Reshaping an antibody against a gp53-like domain

The surface we followed was a patchwork of loops, flanked by strands and a short helical stretch, where exposed aromatic rings and glycines lay near positively charged side chains. It belonged to a gp53-like domain-containing protein from Megamonas funiformis, and our binder was an antibody Fv. Every structure and outcome here was predicted by a model, and none was checked experimentally.

The target: FPIVQFIQWGITSDGKKGVSFPIVFKNVHALTMGNLNNTSWSPHFRDVTTTGFKATVEGTGYSYHGYWIAIGK

The starting antibody: VH: EVQLQQSGAELVKPGASVKLSCKASGYTFTDYEIHWVKQRPGRGLEWIGRIDPEYGDIKYNLKFKSKATLTVDKPSSTAYMQLSSLTSEDSAVYYCARNDDDLGPGMVYWGQGTTLTVSS VL: QAVVTQESALTTSPGETVTLTCRSSTGAITNSDFVNWVQEKPRHLFTGLIGGTSKRAPGVPARFSGSLIGNKAALTITGAQTEDEAIYFCALITPTTSVFGGGTKLTVL

This is the structural model for those sequences.
């Protein structure tokens, strides 16, 4: 059977409170995020599920702000 | 209102351990990081570390990594710092502090401090 | 590990504008860093004034402001008051650590 994957994307100003995917995935295969605060701080992805994720600044409890891209099926 | 209530003064002997507490109220404990800070007279402030109460993630000042252990108890909304193998250099006032989400990382709301005296 | 440097002491008068600075040994302080300004008053009374380099904490008077100036972080008190006499610490917040400056003793005469 062919494996069908699709891409979802968005932006959040409050990654710690969570991001809901517009479409529920069956599986999440990749997740990445760019930083809108013009910083070198990396995202720490939390609570990644088929419905969404949370993101904090690595090494802190601060909310991550930026654009995200998720790939899955 | 945000309050951080710290445990009372401690007098302990060298070589012992002590566990200091910081009880939070007036907010959702797991939503904010807790910092720990040491103050000795004439030595300014030293950052010991921070803990994310929701996930238990910890960052230590490397200087304190073998001295301090940070933990939380979510049901009681209490952060703890254990100091081990105490020496006179550990005599200080110790503070807990919380960030504010709108301000980002940092130490905005402070406890009243706990005085630790290590005396032989 | 960074060393954060502040003026050891400054003197001002009521109504004057005074600027305290905060410098990192590792290079310029940029928007990749977060700077926290904290006030210590007698009997170990600590209050966070500024977080995120420039954001005033709730209840902090409008005369306090934070900024980046050149390679440094700055705390400016516009129209200093006698109750502003205190010790002011900056802290440089990074993803892995936090470093306090030595503190600036501000005298208001």
């Amino acid at each position: 059977f062919p494996i069908v994957q699709f891409i979802q994307w968005g932006i959040t100003s409050d990654g710690k409170k969570g991001v809901s995917f517009p479409i529920v995935f069956k599986n999440v295969h990749a997740l990445t995020m760019g930083n809108l605060n013009n910083t070198s701080w990396s995202p720490h992805f939390r609570d990644v599920t088929t419905t969404g994720f949370k993101a904090t600044v690595e090494g802190t409890g601060y909310s991550y702000h930026g654009y995200w891209i998720a790939i899955g099926k | 209102e945000v309050q951080l209530q710290q445990s009372g003064a401690e007098l302990v002997k060298p070589g012992a351990s002590v566990k200091l507490s910081c009880k939070a109220s007036g907010y959702t404990f797991t939503d904010y990081e807790i910092h720990w800070v040491k103050q000795r007279p004439g030595r300014g402030l030293e950052w010991i570390g921070r803990i994310d109460p929701e996930y238990g993630d910890i960052k230590y000042n490397l200087k304190f990594k073998s001295k301090a252990t940070l933990t939380v108890d979510k049901p009681s909304s209490t952060a703890y710092m254990q100091l081990s193998s105490l020496t006179s250099e550990d005599s200080a006032v110790y503070y807990c502090a919380r960030n504010d989400d709108d301000l980002g990382p940092g130490m905005v709301y402070w406890g009243q401090g706990t005085t630790l005296t290590v005396s032989s | 590990q960074a060393v954060v440097t502040q003026e050891s002491a400054l003197t001002t008068s009521p109504g004057e504008t005074v600027t305290l600075t905060c410098r990192s040994s590792t290079g310029a302080i940029t928007n990749s860093d977060f700077v926290n300004w904290v006030q210590e008053k007698p009997r170990h009374l600590f209050t966070g004034l500024i977080g995120g380099t420039s954001k005033r904490a709730p209840g902090v008077p409008a005369r306090f402001s934070g900024s980046l100036i050149g390679n440094k972080a700055a705390l400016t008190i516009t129209g200093a008051q006698t109750e502003d006499e205190a010790i002011y610490f900056c802290a440089l917040i990074t993803p892995t650590t936090s470093v306090f400056g030595g503190g600036t003793k501000l005298t208001v005469l």

Binder residues carry HC or LC, for heavy or light chain, and are numbered sequentially along each chain; unprefixed residues are the target's. Each mutant was compared with the parent, the best design up to that point.

1. HC D31L was expected to leave affinity about intact. The CDR-H1 leucine brushed K17 and kept the hydrogen bond to K16, which came from the backbone and so presumably needed no particular side chain. The parent stayed.

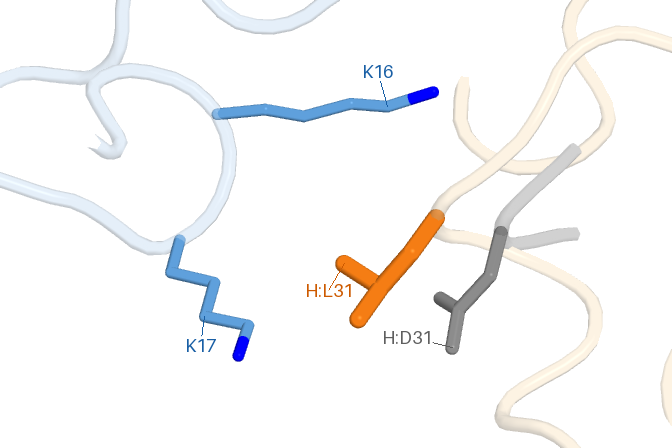
HC D31L beside K16 and K17, with the old side chain gray, the new one orange and target residues blue. These views use one predicted model apiece and draw its polar contacts as dashes; a bond that most other predictions lack is treated as absent in the text.

2. HC Y55F with LC S32D was predicted to be favorable for binding. In CDR-H2, the tyrosine had touched R46 and hydrogen-bonded to D47; without the hydroxyl, the ring lay against K16, R46, K54 and T56, plausibly suiting their nonpolar portions. The CDR-L1 aspartate added contacts with T39 and S40, and HC E54 paired with K54. Both swaps were kept, sharing the credit.

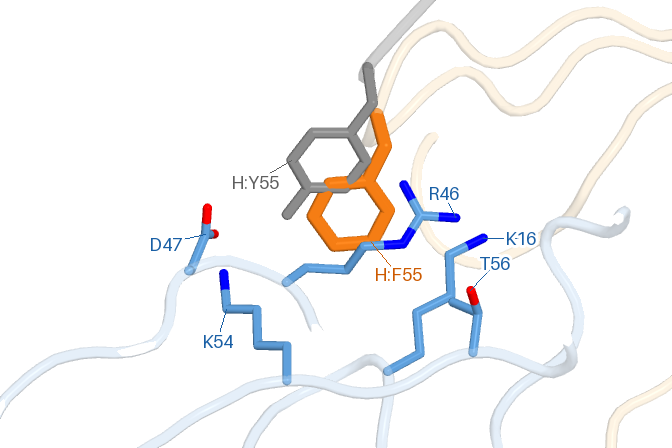
HC Y55F among K16, R46, D47, K54 and T56.

3. Following HC F55T and LC T94F, the antibody was predicted to bind far more weakly. No reliable complex emerged. LC T94 had only grazed W41, so losing the well-seated HC ring seemed the likelier cause. We kept the parent.

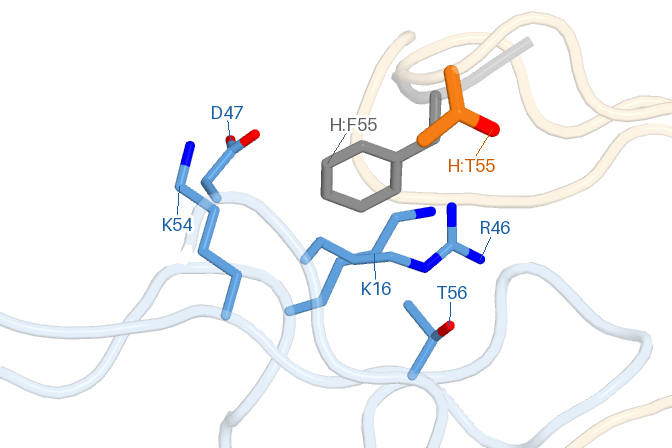
HC F55T, laid onto the parent's pose, near K16, R46 and T56.

4. HC E33I with HC F55L was expected to lower affinity. The binder shifted: isoleucine met T60 instead of G61, and leucine left the ring's site for H44. HC D52 lost its salt bridge to K16, although HC D101 gained one. Neither swap survived.

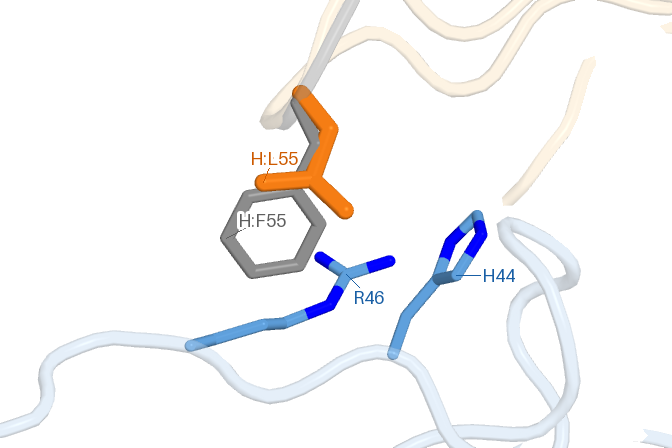
HC F55L near H44 and R46, with the parent laid onto the new pose.

5. HC E33V was favorable for binding in the model. The CDR-H1 glutamate had hydrogen-bonded to the G61 backbone; valine rested against both G61 and Y62. A compact nonpolar group apparently suited this spot better than a charge. This became the parent.

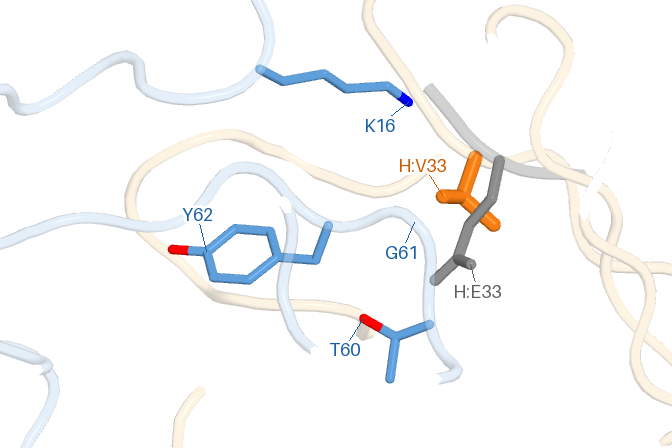
HC E33V beside T60, G61 and Y62.

6. With HC D57E and HC V108H, the antibody was predicted to bind more strongly. One carbon longer, the CDR-H2 glutamate kept the salt bridge to R46 and also reached G59 and T60, while LC P95 gained V57. HC 108 made no lasting contact before or after, leaving its contribution unclear. Both went forward.

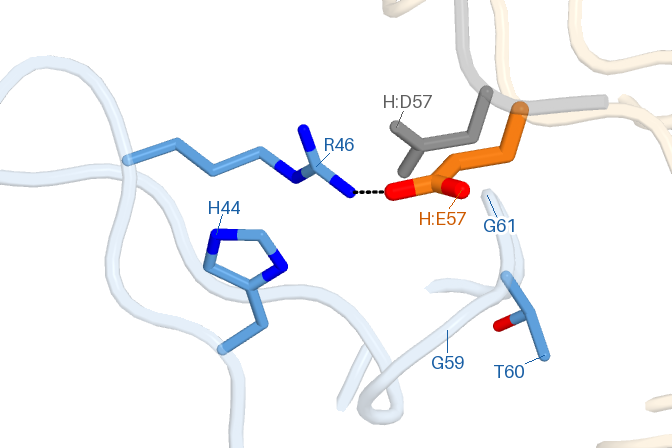
HC D57E near R46, G59 and T60.

7. HC E57N and D101G, with LC T94K and P95Y, were expected to reduce affinity. The CDR-L3 tyrosine held W41 and traded V57 for a hydrogen bond to E58. But the binder moved, the R46 salt bridge disappeared, and several HC residues let go of K16, probably outweighing that gain. The parent stood.

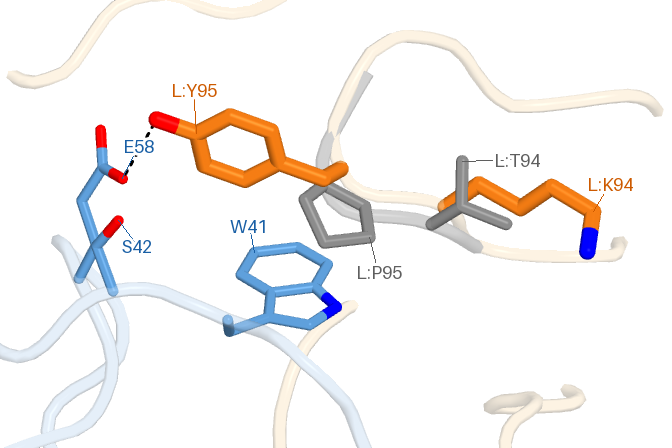
LC P95Y and T94K near W41 and E58, with the parent laid onto the new pose.

8. HC Y32D, R50F and D101N, with LC N31T, were computed to favor binding. In CDR-H3, the aspartate had sat near the like-charged D14; neutral asparagine hydrogen-bonded to H65 and the S13 backbone. That relief was an attractive explanation, though never isolated. HC F50 retained T60 but not Y62, HC 32 still only skimmed K16, and LC 31 loosened from N38. All four were carried forward.

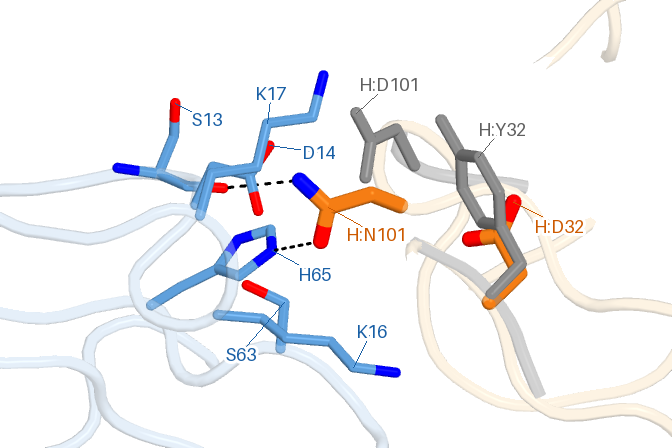
HC D101N and Y32D near S13, D14, K16 and H65.

9. After HC D52W and P105Y, predicted binding was far weaker, with no dependable pose. The CDR-H2 aspartate had paired with K16, and the CDR-H3 proline had nestled against W41 and Y62. Large rings may have crowded either site. We discarded both.

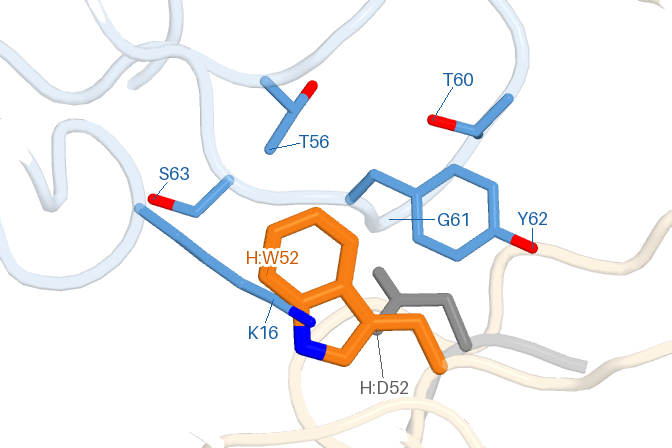
HC D52W, laid onto the parent's pose, near K16 and G61.

10. HC E57Q with LC F34A was expected to leave affinity roughly unchanged. Glutamine hydrogen-bonded to R46 and still covered G59 and T60, suggesting that reach mattered more than charge. Alanine kept W41 but gave up N37 and T39, perhaps offset by new CDR-L1 hydrogen bonds to N38 and S40. The parent remained.

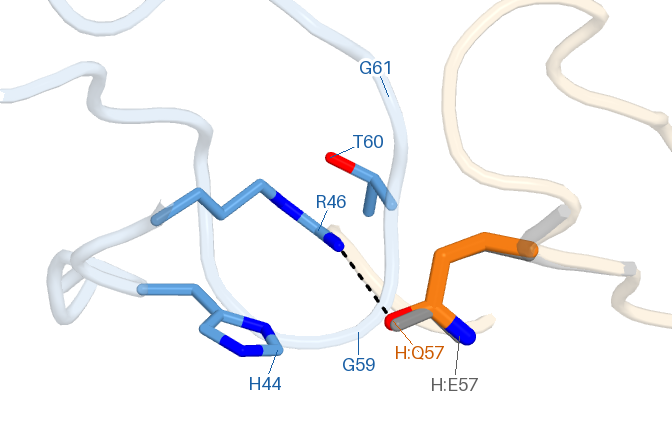
HC E57Q near R46, G59 and T60.

11. HC V33P, D52E and F55I, with LC D32E, were predicted to be highly unfavorable. HC E52 preserved the K16 salt bridge, but proline lost G61, isoleucine retained only R46, and LC E32 moved from T39 to N38. Keeping the charges was apparently not enough, and none was adopted.

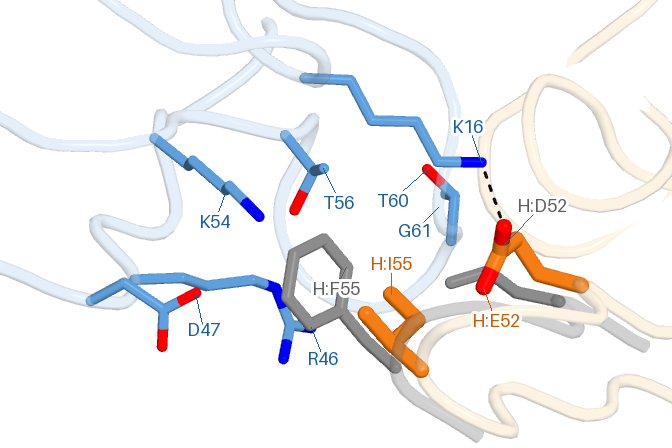
HC F55I and D52E near K16, R46 and G61.

12. Following HC D52T, K59Q and P105K, with LC P95Y, the antibody was expected to bind much more weakly. The model could not place it confidently. The old side chains had held K16, the G59 backbone and both W41 and Y62, so there were several suspects. The parent stayed.

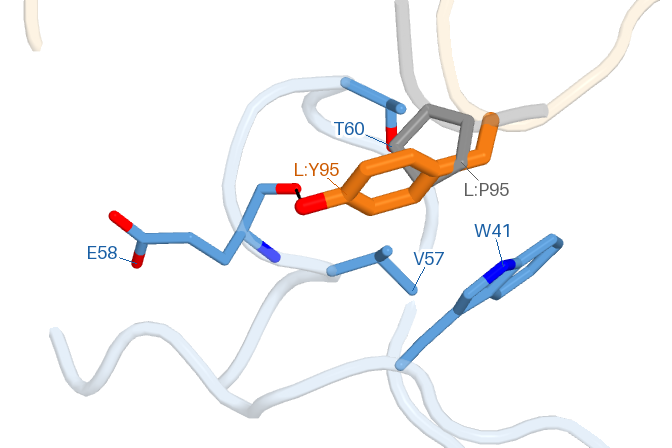
LC P95Y near W41, V57 and E58.

13. HC F55L, with LC T31G, I93V and T94G, was expected to lower affinity sharply. Leucine reached only R46, and HC E54 lost its bridge to K54. In CDR-L3, valine drew back from Y62, while the glycines replaced marginal contacts. The smaller side chains probably left gaps, and we dropped them.

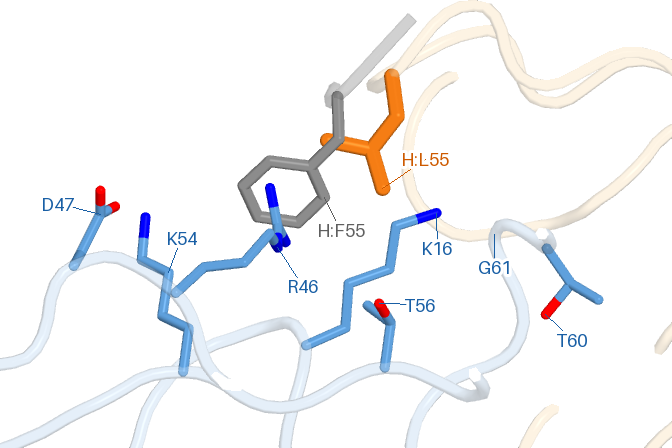
HC F55L among K16, R46, K54 and T56.

14. HC F55N with LC D32K was unfavorable for predicted binding. Asparagine scarcely reached R46, and nearby HC E57 slipped off G59 and T60. The lysine touched N38, forfeiting the aspartate's hydrogen bond to the T39 backbone. Neither was retained.

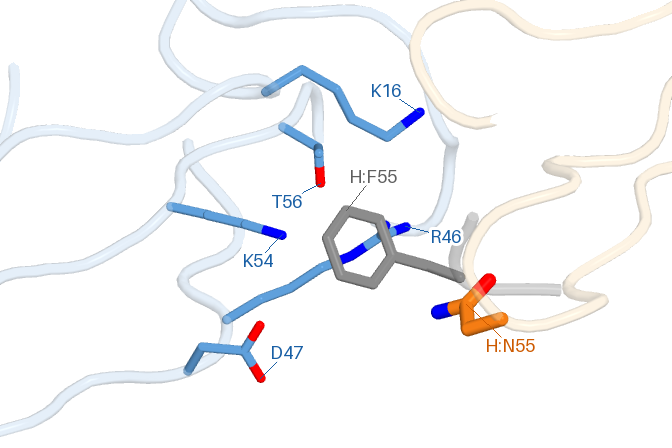
HC F55N near K16, R46 and T56.

15. With HC D52Q and K59R, modelled binding became far weaker. Arginine preserved the hydrogen bond to the G59 backbone, whereas glutamine kept G61 but lost the K16 salt bridge. HC D31 picked up that lysine, yet apparently could not compensate. This pointed toward HC D52, and the parent held.

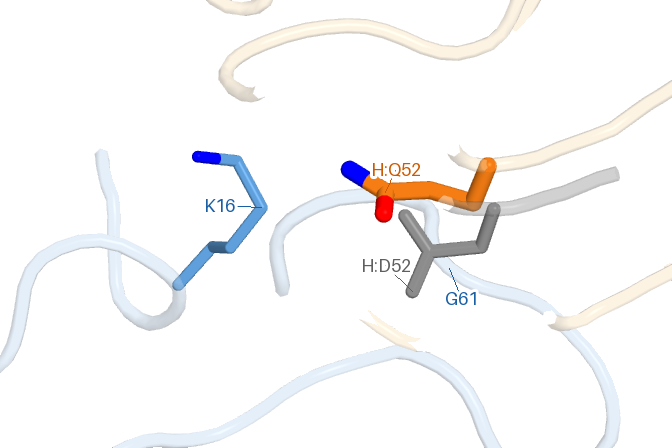
HC D52Q beside K16 and G61.

16. HC G106H with LC I93N was expected to weaken affinity. The CDR-H3 glycine had grazed Y62, but histidine found no stable partner. Asparagine abandoned the isoleucine's nonpolar contact with Y62, and HC N101 lost its hydrogen bonds to S13 and H65. We set both aside.

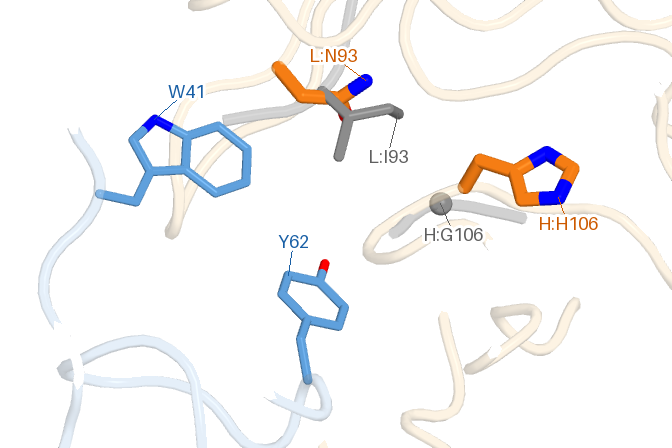
LC I93N and HC G106H near W41 and Y62.

17. HC V33E with HC F55D was predicted to be very unfavorable, and yielded no credible pose. Acids replaced the nonpolar contacts at G61 and Y62 and around R46. Even with positive charges nearby, aspartate seemed no substitute for the ring. The parent stayed.

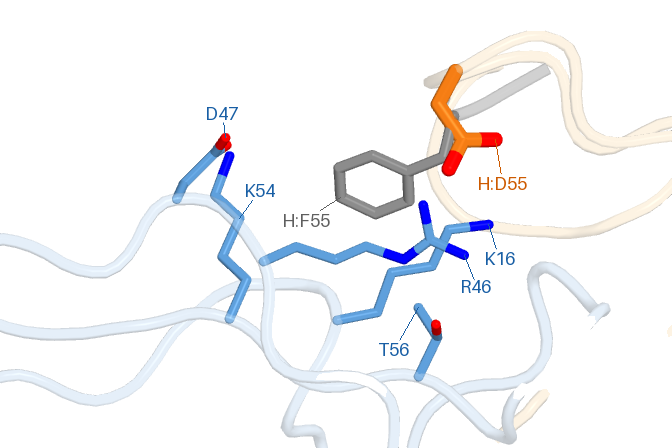
HC F55D, laid onto the parent's pose, near K16, R46 and K54.

18. After HC V33I, with LC D32F, I93Y and P95I, the antibody was predicted to bind far more weakly. HC I33 and LC Y93 kept their predecessors' partners, but LC F32 exchanged T39 for N38, and LC I95 lost V57. These modest changes did not fully explain the drop. None was kept.

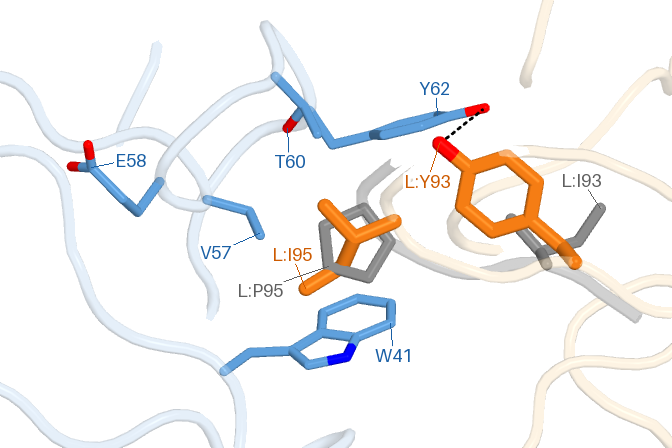
LC P95I and I93Y near W41, V57 and Y62.

The best design overall was mutant 8, with a confidently modelled interface and far stronger predicted binding than the start. It carried HC Y32D, E33V, R50F, Y55F, D57E, D101N and V108H, plus LC N31T and S32D.

Its sequence: VH: EVQLQQSGAELVKPGASVKLSCKASGYTFTDDVIHWVKQRPGRGLEWIGFIDPEFGEIKYNLKFKSKATLTVDKPSSTAYMQLSSLTSEDSAVYYCARNDNDLGPGMHYWGQGTTLTVSS VL: QAVVTQESALTTSPGETVTLTCRSSTGAITTDDFVNWVQEKPRHLFTGLIGGTSKRAPGVPARFSGSLIGNKAALTITGAQTEDEAIYFCALITPTTSVFGGGTKLTVL

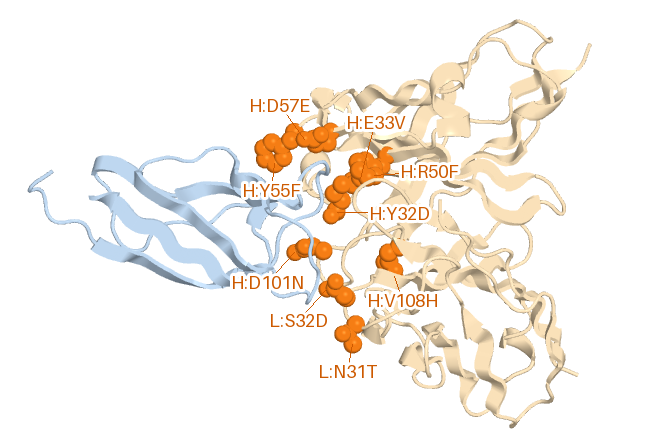
The final complex, with the target pale blue, the binder pale orange and side chains differing from the start as orange spheres.

So what did this target want? On its positively charged side, the predictions favored phenylalanine at HC 55, lying across K16, R46, K54 and T56, and a short acid at HC 52 for K16. HC E54 paired with K54, while HC 57 suited a long polar side chain, glutamate or glutamine, reaching R46, G59 and T60.

Around G61, Y62 and W41, they favored compact nonpolar residues: HC V33, HC P105, LC I93 and LC P95. At the edges, they favored neutral asparagine at HC 101 near D14, and aspartate at LC 32 beside T39.

The things to avoid, by these predictions, were removing the HC 55 ring, replacing HC D52, and exchanging either proline for something larger. Every such mutant fared worse, although each carried other swaps too. Only HC E33V improved predicted binding on its own, so the other preferences remained inferences from combinations.